Target, a DUF3303 domain-containing protein: MLFHVTWDFVDTSEANQKRSLQLFSKWQPGPGGFQAFYGFADGGGGVALIEASSAADLAKTMAPWTPFLKFTTRVVLPIQESSEISGAAAAWRDTI

Starting design, a 91-residue minibinder: SDEDDEGLTPEERQKRRQERQRKRQRKQVKKGLKFLKKLVKNHSPSDPKVRRFFRGNQLFILQLFMMAVLVFGFDAKEVRKLAEKILEYLD

The predicted pose of the binder on its target:
């Protein structure tokens, strides 16, 4: 499954920034692949495309960060697949 | 356009653009890591300019380290060790 994940820093105090870097220095990322990773232009967070086998596996990767980051997650499809689904729905609507 | 890709399909051209962009990003990440390593190598943890720089850039440094390890496969142990060194400047 492919996930579009954004995060926002929820407490940007210098103490929390330091704690997040301490977390990184000890953190072992879980299984799964990051396909893209970008920071927001305002510096307040970032976005990634993450491949994971389940929502639970994604949650295990993100859970250590929830004191520092607010995550927003969506399941996404390749655009061709999304278009085919939307097109089939539109065709069915034309029959009723 | 700087594309001398005559004979390539649209799909092949898009793949090559993505590969060039990814190479540029990797190079930028590598330069960022080298810069941070140079700062900790050449300056004591008491240097006020370097301390101020790290304090003001902690979130960018975190995201740079995440990108280095998670996207580009840089040595996680080496990047984490660099993070531990930077933390000494934040005490």
């Amino acid at each position: 499954m492919l996930f579009h994940v954004t995060w926002d820093f929820v407490d940007t105090s210098e103490a929390n920034q330091k704690r997040s870097l301490q977390l990184f220095s000890k953190w072992q990322p879980g299984p799964g692949g990051f396909q893209a990773f970008y920071g927001f232009a305002d510096g307040g967070g970032g976005v990634a495309l993450i491949e994971a086998s389940s929502a639970a596996d994604l949650a295990k990767t993100m859970a250590p960060w929830t004191p520092f980051l607010k995550f927003t997650t969506r399941v996404v499809l390749p655009i061709q697949e999304s278009s085919e689904i939307s097109g089939a729905a539109a065709a069915w609507r034309d029959t009723i | 356009s700087d594309e001398d890709d005559e004979g390539l399909t649209p799909e092949e051209r898009q793949k090559r653009r993505q590969e060039r962009q990814r190479k540029r990003q990797r190079k930028q990440v590598k330069k960022g890591l080298k810069f941070l390593k140079k700062l900790v190598k050449n300056h004591s943890p008491s240097d006020p300019k370097v301390r101020r720089f790290f304090r003001g850039n902690q979130l960018f440094i975190l995201q740079l380290f995440m990108m280095a390890v998670l996207v580009f496969g840089f040595d996680a142990k080496e990047v984490r060790k660099l993070a531990e060194k930077i933390l000494e400047y934040l005490d």

The site on the target combined helical residues (E14, Q17, K18, L21, F24, S25, W65), strand aromatics (W7, F9, F34, F37) and a loop from W27 to P29. The binder's helix 2 lay across the aromatics, while its helix 3 followed the target helix from K18 to K26. All structures and binding effects here were computed, so treat them as a model's plausible guesses rather than measurements.

Each round mutated the template, meaning the best design so far. Mutations always refer to the binder, and the residues they contact belong to the target.

Round 1 tried G32A/Q58M/M66F. G32, in helix 1, had no stable contact. In helix 2, Q58 touched target Q17 and hydrogen-bonded to the K18 backbone, while M66 sat among F24, W27, F37 and W65. Predicted binding was about the same, so the template stayed. M58 touched target Q17 and L21, and F66 kept the same aromatic neighbors, suggesting that this pocket could accommodate a ring.

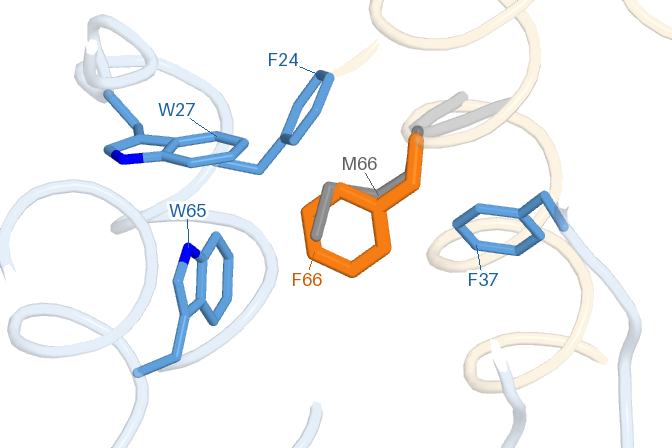
M66F among target F24, W27, F37 and W65, with the old side chain gray, the new one orange and target residues blue. Dashes in these pictures mark polar contacts in a single prediction; a bond that most other predictions lack is treated as absent in the text.

Round 2 made K77G/E84K in helix 3. K77 had no regular partner, and E84 formed a salt bridge with target K26. The pair was expected neither to help nor to hurt. K84 rested against target S25 instead, so the salt bridge was probably worth little.

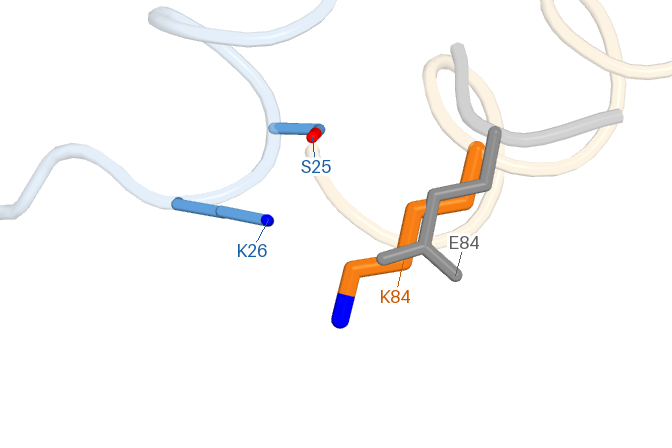
E84K beside target S25 and K26.

Round 3 combined L59M/E84Q/L87I. L59 had touched target F9 and Q17, E84 had paired with K26, and L87 had covered L21 and Q22. The result was a comparable predicted binder. M59 and I87 kept the same partners, as conservative hydrophobic swaps often do, while Q84 only grazed target S25.

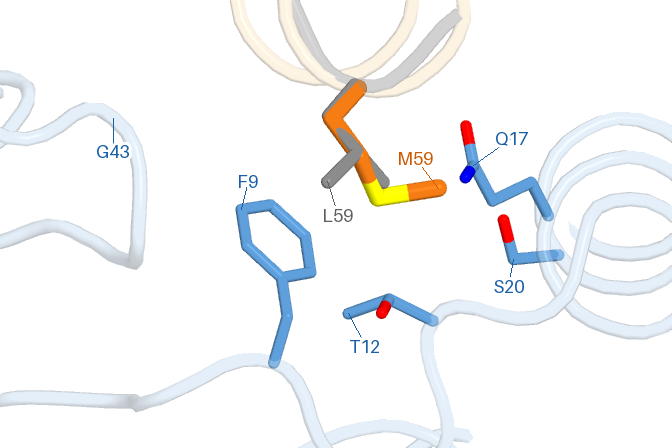
L59M with target F9, T12, Q17, S20 and G43.

Round 4 tested L59T/E84Q/L90D, revisiting the contacts with target F9, Q17 and K26 and changing a helix 3 leucine that leaned on K18. Predicted binding was weaker. T59 kept its neighbors, Q84 met target S25, and D90 stayed against K18, adding a hydrogen bond through its own backbone. Since E84Q had been tolerated before, lost hydrophobic surface at 59 or 90 was the likelier cause.

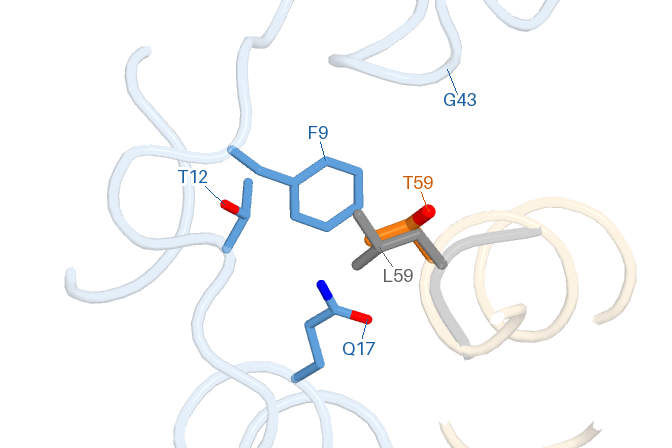
L59T near target F9, T12, Q17 and G43.

Round 5 introduced Q58Y/F65I. Q58 had engaged target Q17 and K18, and F65, also in helix 2, had lain against L21 and F24. This was a poorer predicted binder. It could not be placed reliably on the target, so there were no new contacts to explain the loss or assign it to either mutation.

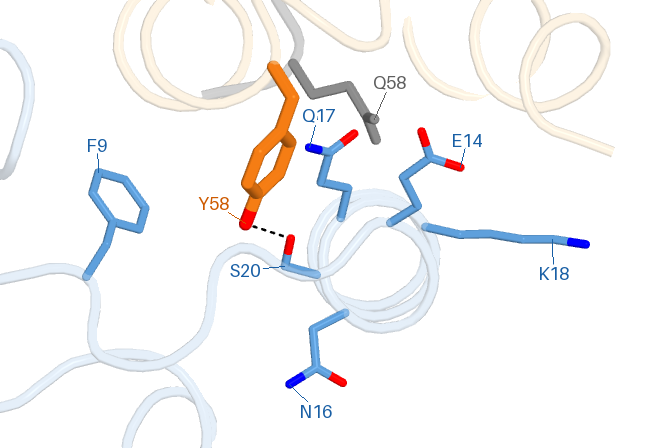
Q58Y with target residues including E14, Q17 and K18.

Round 6 made K31R/K77A, in helices 1 and 3, where neither residue consistently reached the target. Predicted binding hardly moved. The replacements also stayed clear of the interface, which probably explains the indifference.

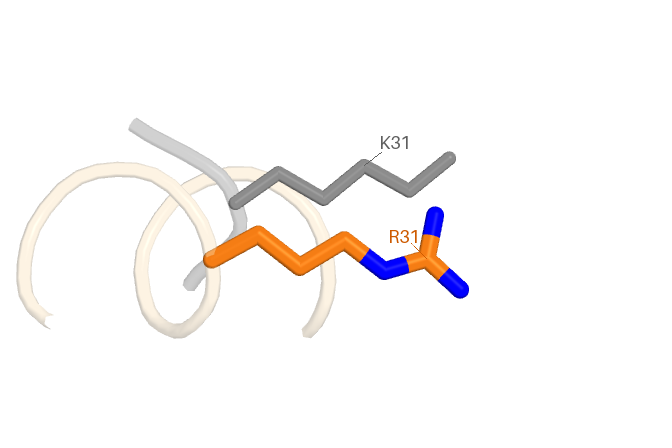
K31R, with no target residue near enough to draw.

Round 7 paired Q58M/R80Q. Q58 had contacted target Q17 and the K18 backbone, and R80, in helix 3, had rested on S25. Predicted binding was stronger, and this became the template. M58 lay along target E14, Q17 and K18. Q80 touched F24 and S25 and hydrogen-bonded to the backbone of F24 and W27. An amide plausibly suited the exposed backbone where the target helix turns into a loop. Q58M had brought no gain in round 1, which pointed toward Q80, although neither was tested alone.

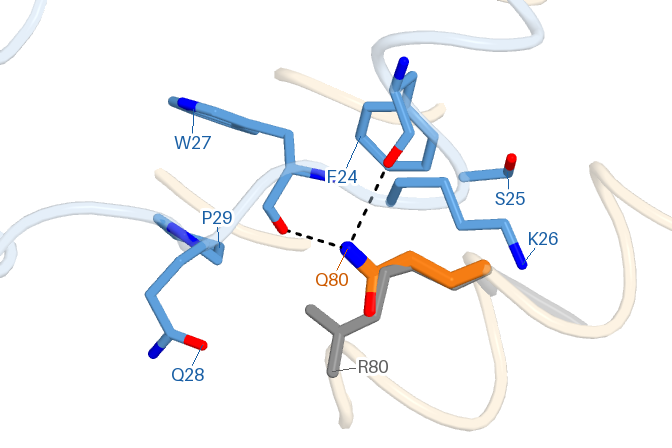
R80Q beside the target stretch from F24 to P29.

Round 8 applied M66L/E84W to the new template. M66 occupied the aromatic pocket, and E84 now only brushed target S25 and K26. The mutations were expected to hurt. L66 kept the pocket contacts, W84 leaned on target K26, and binder M58 shifted from target E14 and K18 toward L21. Branched leucine may have fitted less well than methionine or phenylalanine, but the bulky tryptophan could also have been responsible.

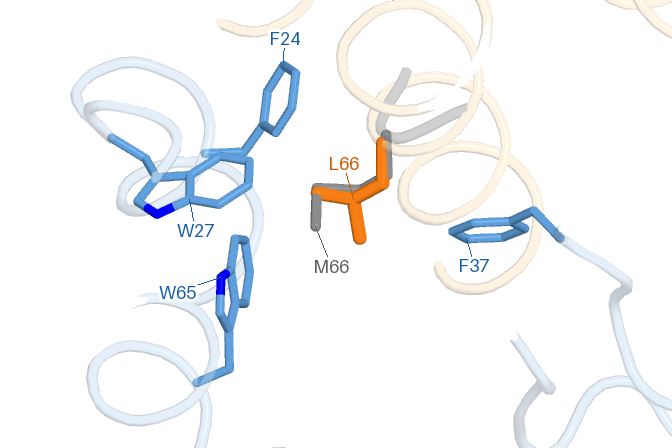
M66L surrounded by target F24, W27, F37 and W65.

Round 9 tried F65W/Q80L. F65 had covered target L21 and F24, and Q80 had bonded to the F24 and W27 backbone. Predicted binding was much weaker. The binder's new tryptophan kept the same partners, while L80 touched target F24 and S25 without the hydrogen bonds. Binder Q63 also lost target F37, and binder M66 lost target W27. Both the missing amide and a larger ring nudging helix 2 could have contributed.

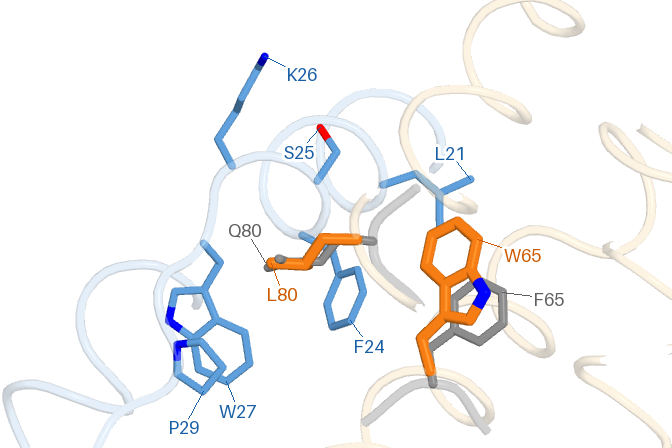
Q80L and F65W with target L21, F24, S25, K26, W27 and P29.

Round 10 tested A76L/E84A in helix 3. A76 had scarcely reached target P29, and E84 had skimmed S25 and K26. Predicted binding was essentially unchanged, and neither mutation was kept. L76 made fuller contact with target P29, as did binder L70, while A84 grazed S25. The added loop contact apparently counted for little in this combination.

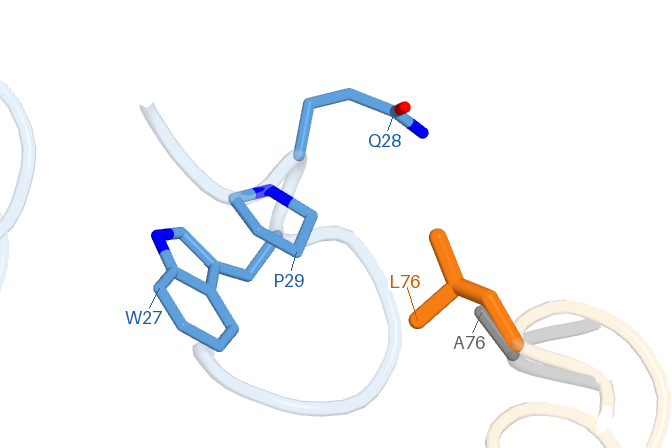
A76L next to target W27, Q28 and P29.

Round 11 made L59A/M67A in helix 2, where L59 had touched target F9 and Q17 and M67 had touched F37. This gave a similar predicted binder. A59 still reached target F9 and A67 still reached F37, so long side chains seemed dispensable at both positions.

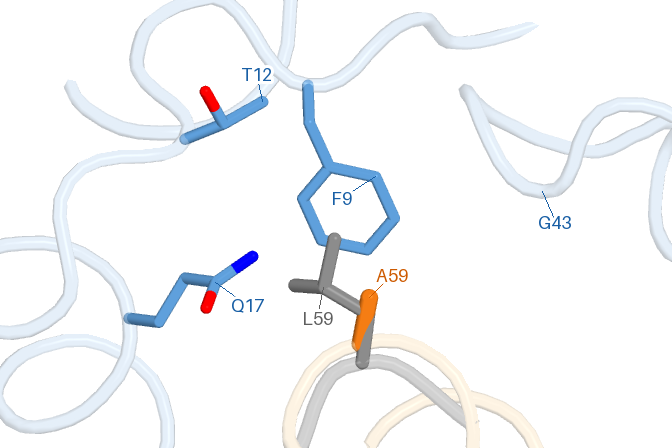
L59A with target F9, T12, Q17 and G43.

Round 12 combined M58Q/Q80E/L90Y. M58 had spanned target E14, Q17 and K18, Q80 had bonded to the F24 and W27 backbone, and L90 had touched K18. The result was a far poorer predicted binder. Q58 retained only target Q17, E80 retained only S25, and Y90 stayed on K18. Charged glutamate cannot donate a hydrogen bond as glutamine can, which made position 80 a likely contributor, though the other mutations were not ruled out.

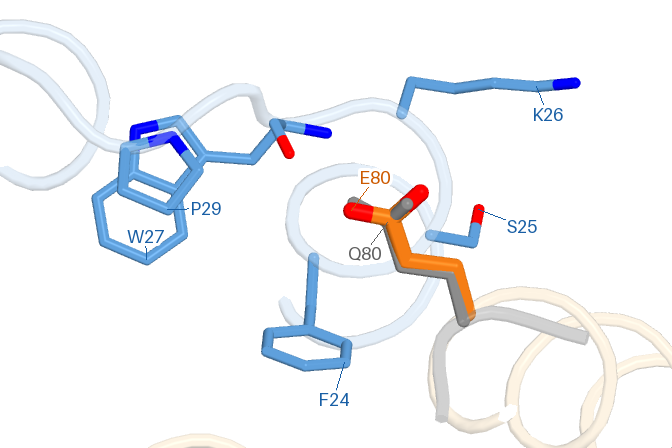
Q80E near target F24, S25, K26, W27 and P29.

Round 13 introduced E84D/L87F. E84 had lightly touched target S25 and K26, and L87 had sat on L21 and Q22. Predicted binding came out weaker. D84 hydrogen-bonded to target S25, F87 traded L21 for K18, and binder D91 lost its salt bridge to target K18. The ring may have matched the L21 surface less well than leucine or isoleucine had.

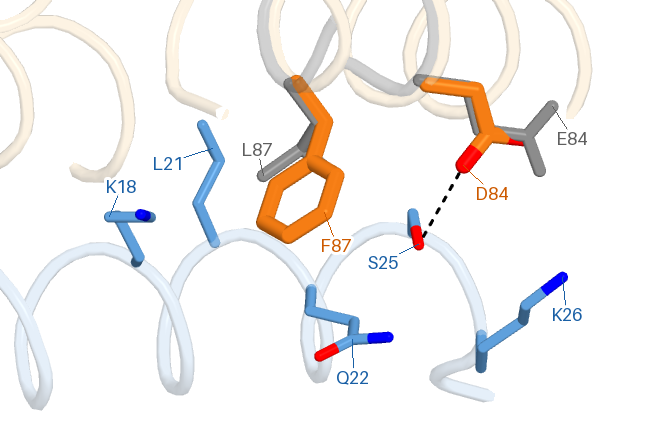
L87F and E84D along target K18, L21, Q22, S25 and K26.

Round 14 tried L70R/V79N. L70, in helix 2, had contacted target W27 and F34, and V79, in helix 3, had contacted F24. There was little change in predicted binding. Both replacements kept those partners, and R70 added hydrogen bonds to the target backbone at P31, G32 and F34, the last through its own backbone. These bonds may have offset the cost of putting polar groups against aromatics.

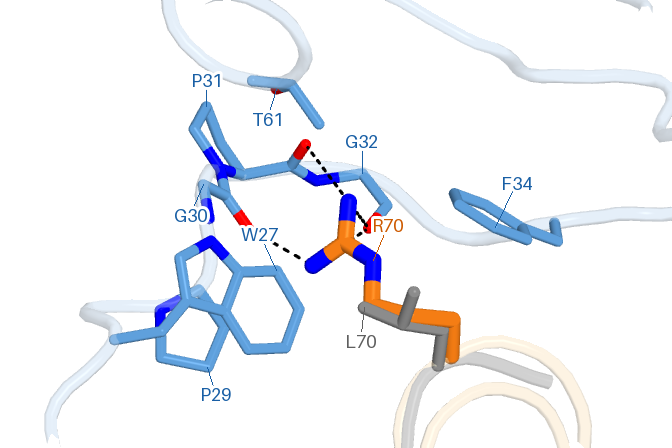
L70R with target residues including W27, P31, G32 and F34.

Round 15 made M58Q/L59R. M58 had lain along target E14, Q17 and K18, and L59 against F9 and Q17. Predicted binding held about level. Q58 recovered its hydrogen bond to the target K18 backbone, while R59 kept leucine's partners and bonded to the G43 backbone. Arginine's long aliphatic stem probably stood in for leucine.

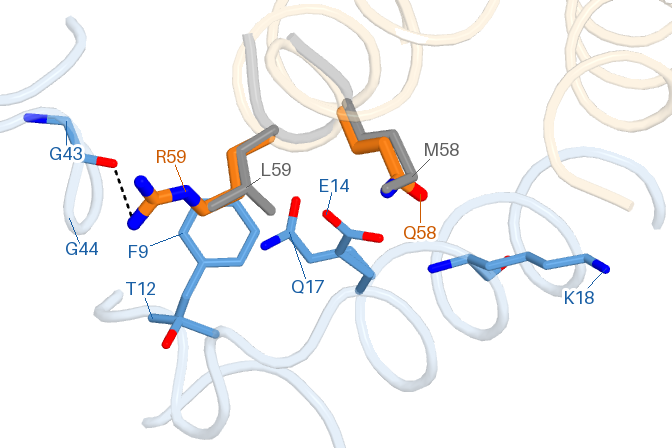
L59R and M58Q with target residues including F9, Q17, K18 and G43.

Round 16 tested M58Q/F65M/M67Q. M58 had touched target E14, Q17 and K18, F65 had covered L21 and F24, and M67 had met F37. The variant was a roughly equal predicted binder. Q58 bonded to the target K18 backbone, M65 kept F24 but lost L21, and Q67 added a bond to the F37 backbone. Together with round 15, this suggested that methionine at 58 was optional.

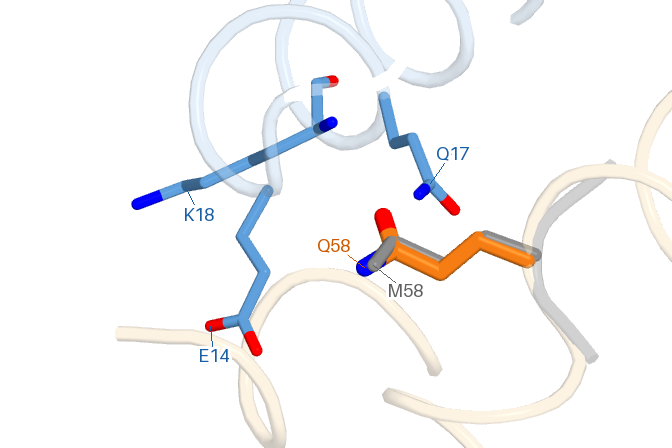
M58Q beside target E14, Q17 and K18.

Round 17 combined M58Q/M67A/Q80R, changing the residues against target E14, Q17 and K18, against F37, and against the F24 and W27 backbone, respectively. The set was expected to hurt. Q58 regained its starting contacts and A67 kept target F37, but R80 touched only S25. Because M58Q and M67A had each been tolerated in other combinations, losing the Q80 hydrogen bonds was the simplest explanation.

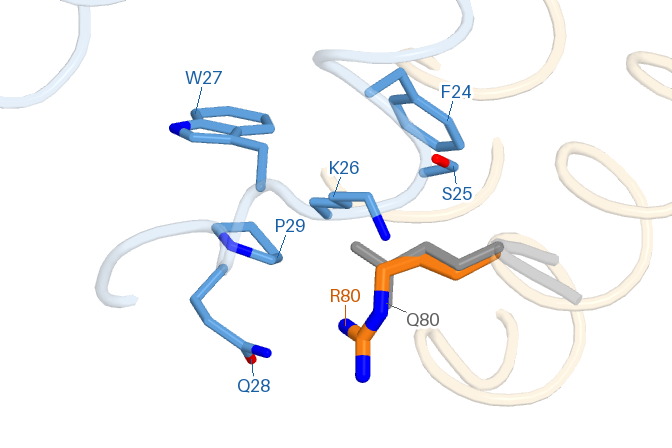
Q80R alongside target residues F24 through P29.

Round 18 made R17A/M67A/A76L. Binder R17, in helix 1, had no lasting contact, M67 touched target F37, and A76 just reached P29. Predicted binding was much stronger, and this became the template. A17 stayed off the interface, A67 kept target F37, and L76 lay against both W27 and P29. Leucine's reach to W27, absent in round 10, may have mattered, perhaps aided by the smaller residue at 67. However, neither A76L nor M67A had produced a gain in earlier combinations, and the contacts revealed nothing about R17A, so the credit belonged to the set.

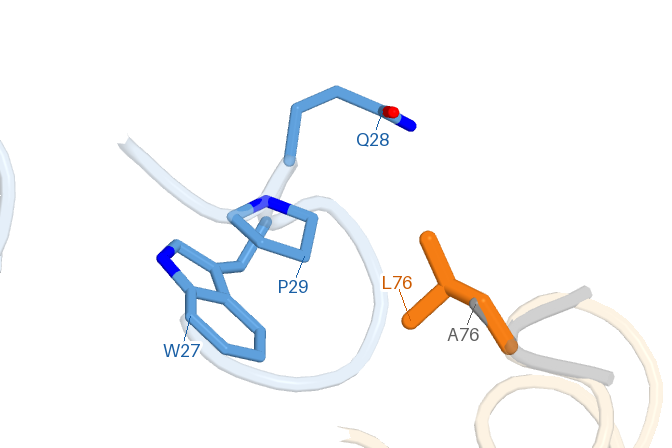
A76L with target W27, Q28 and P29.

The best design overall came from round 18 and carried R17A/Q58M/M67A/A76L/R80Q relative to the start: SDEDDEGLTPEERQKRAQERQRKRQRKQVKKGLKFLKKLVKNHSPSDPKVRRFFRGNMLFILQLFMAAVLVFGFDLKEVQKLAEKILEYLD

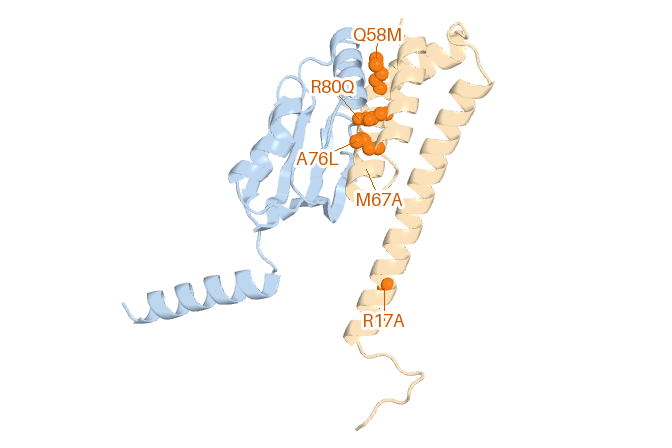
The final complex, with the target pale blue, the binder pale orange and side chains that differ from the start shown as orange spheres.

Against this target, the predictions favored a mostly hydrophobic helix 2 over the aromatic patch. Binder L62, F65, M66, L70 and V71 together covered target L21, F24, W27, F34, F37 and W65, supported by a hydrogen bond from Q63 to target W7 and a salt bridge from R55 to target E14. Alanine sufficed at 67. On helix 3, the clearest preference was glutamine at 80, bonding to the target backbone at F24 and W27: every variant that replaced it was a poorer predicted binder. The favored combination also placed L76 against target W27 and P29, V79 and A83 against F24, and L87 and L90 along L21, Q22 and K18.

The predictions were tolerant of glutamine or methionine at binder position 58, several side chains at 59 and 67, and loss of the salt bridge at 84. They disfavored combinations containing leucine, glutamate or arginine at 80, isoleucine or tryptophan at 65, tyrosine at 58, leucine at 66, phenylalanine at 87, or aspartate or tyrosine at 90. Each of those came with other mutations, so they are warnings rather than isolated effects. Extra hydrogen bonds at 59, 67, 70 and 84 came with no predicted gain, so the priority would be to keep the amide at 80 and the close hydrophobic fit around it.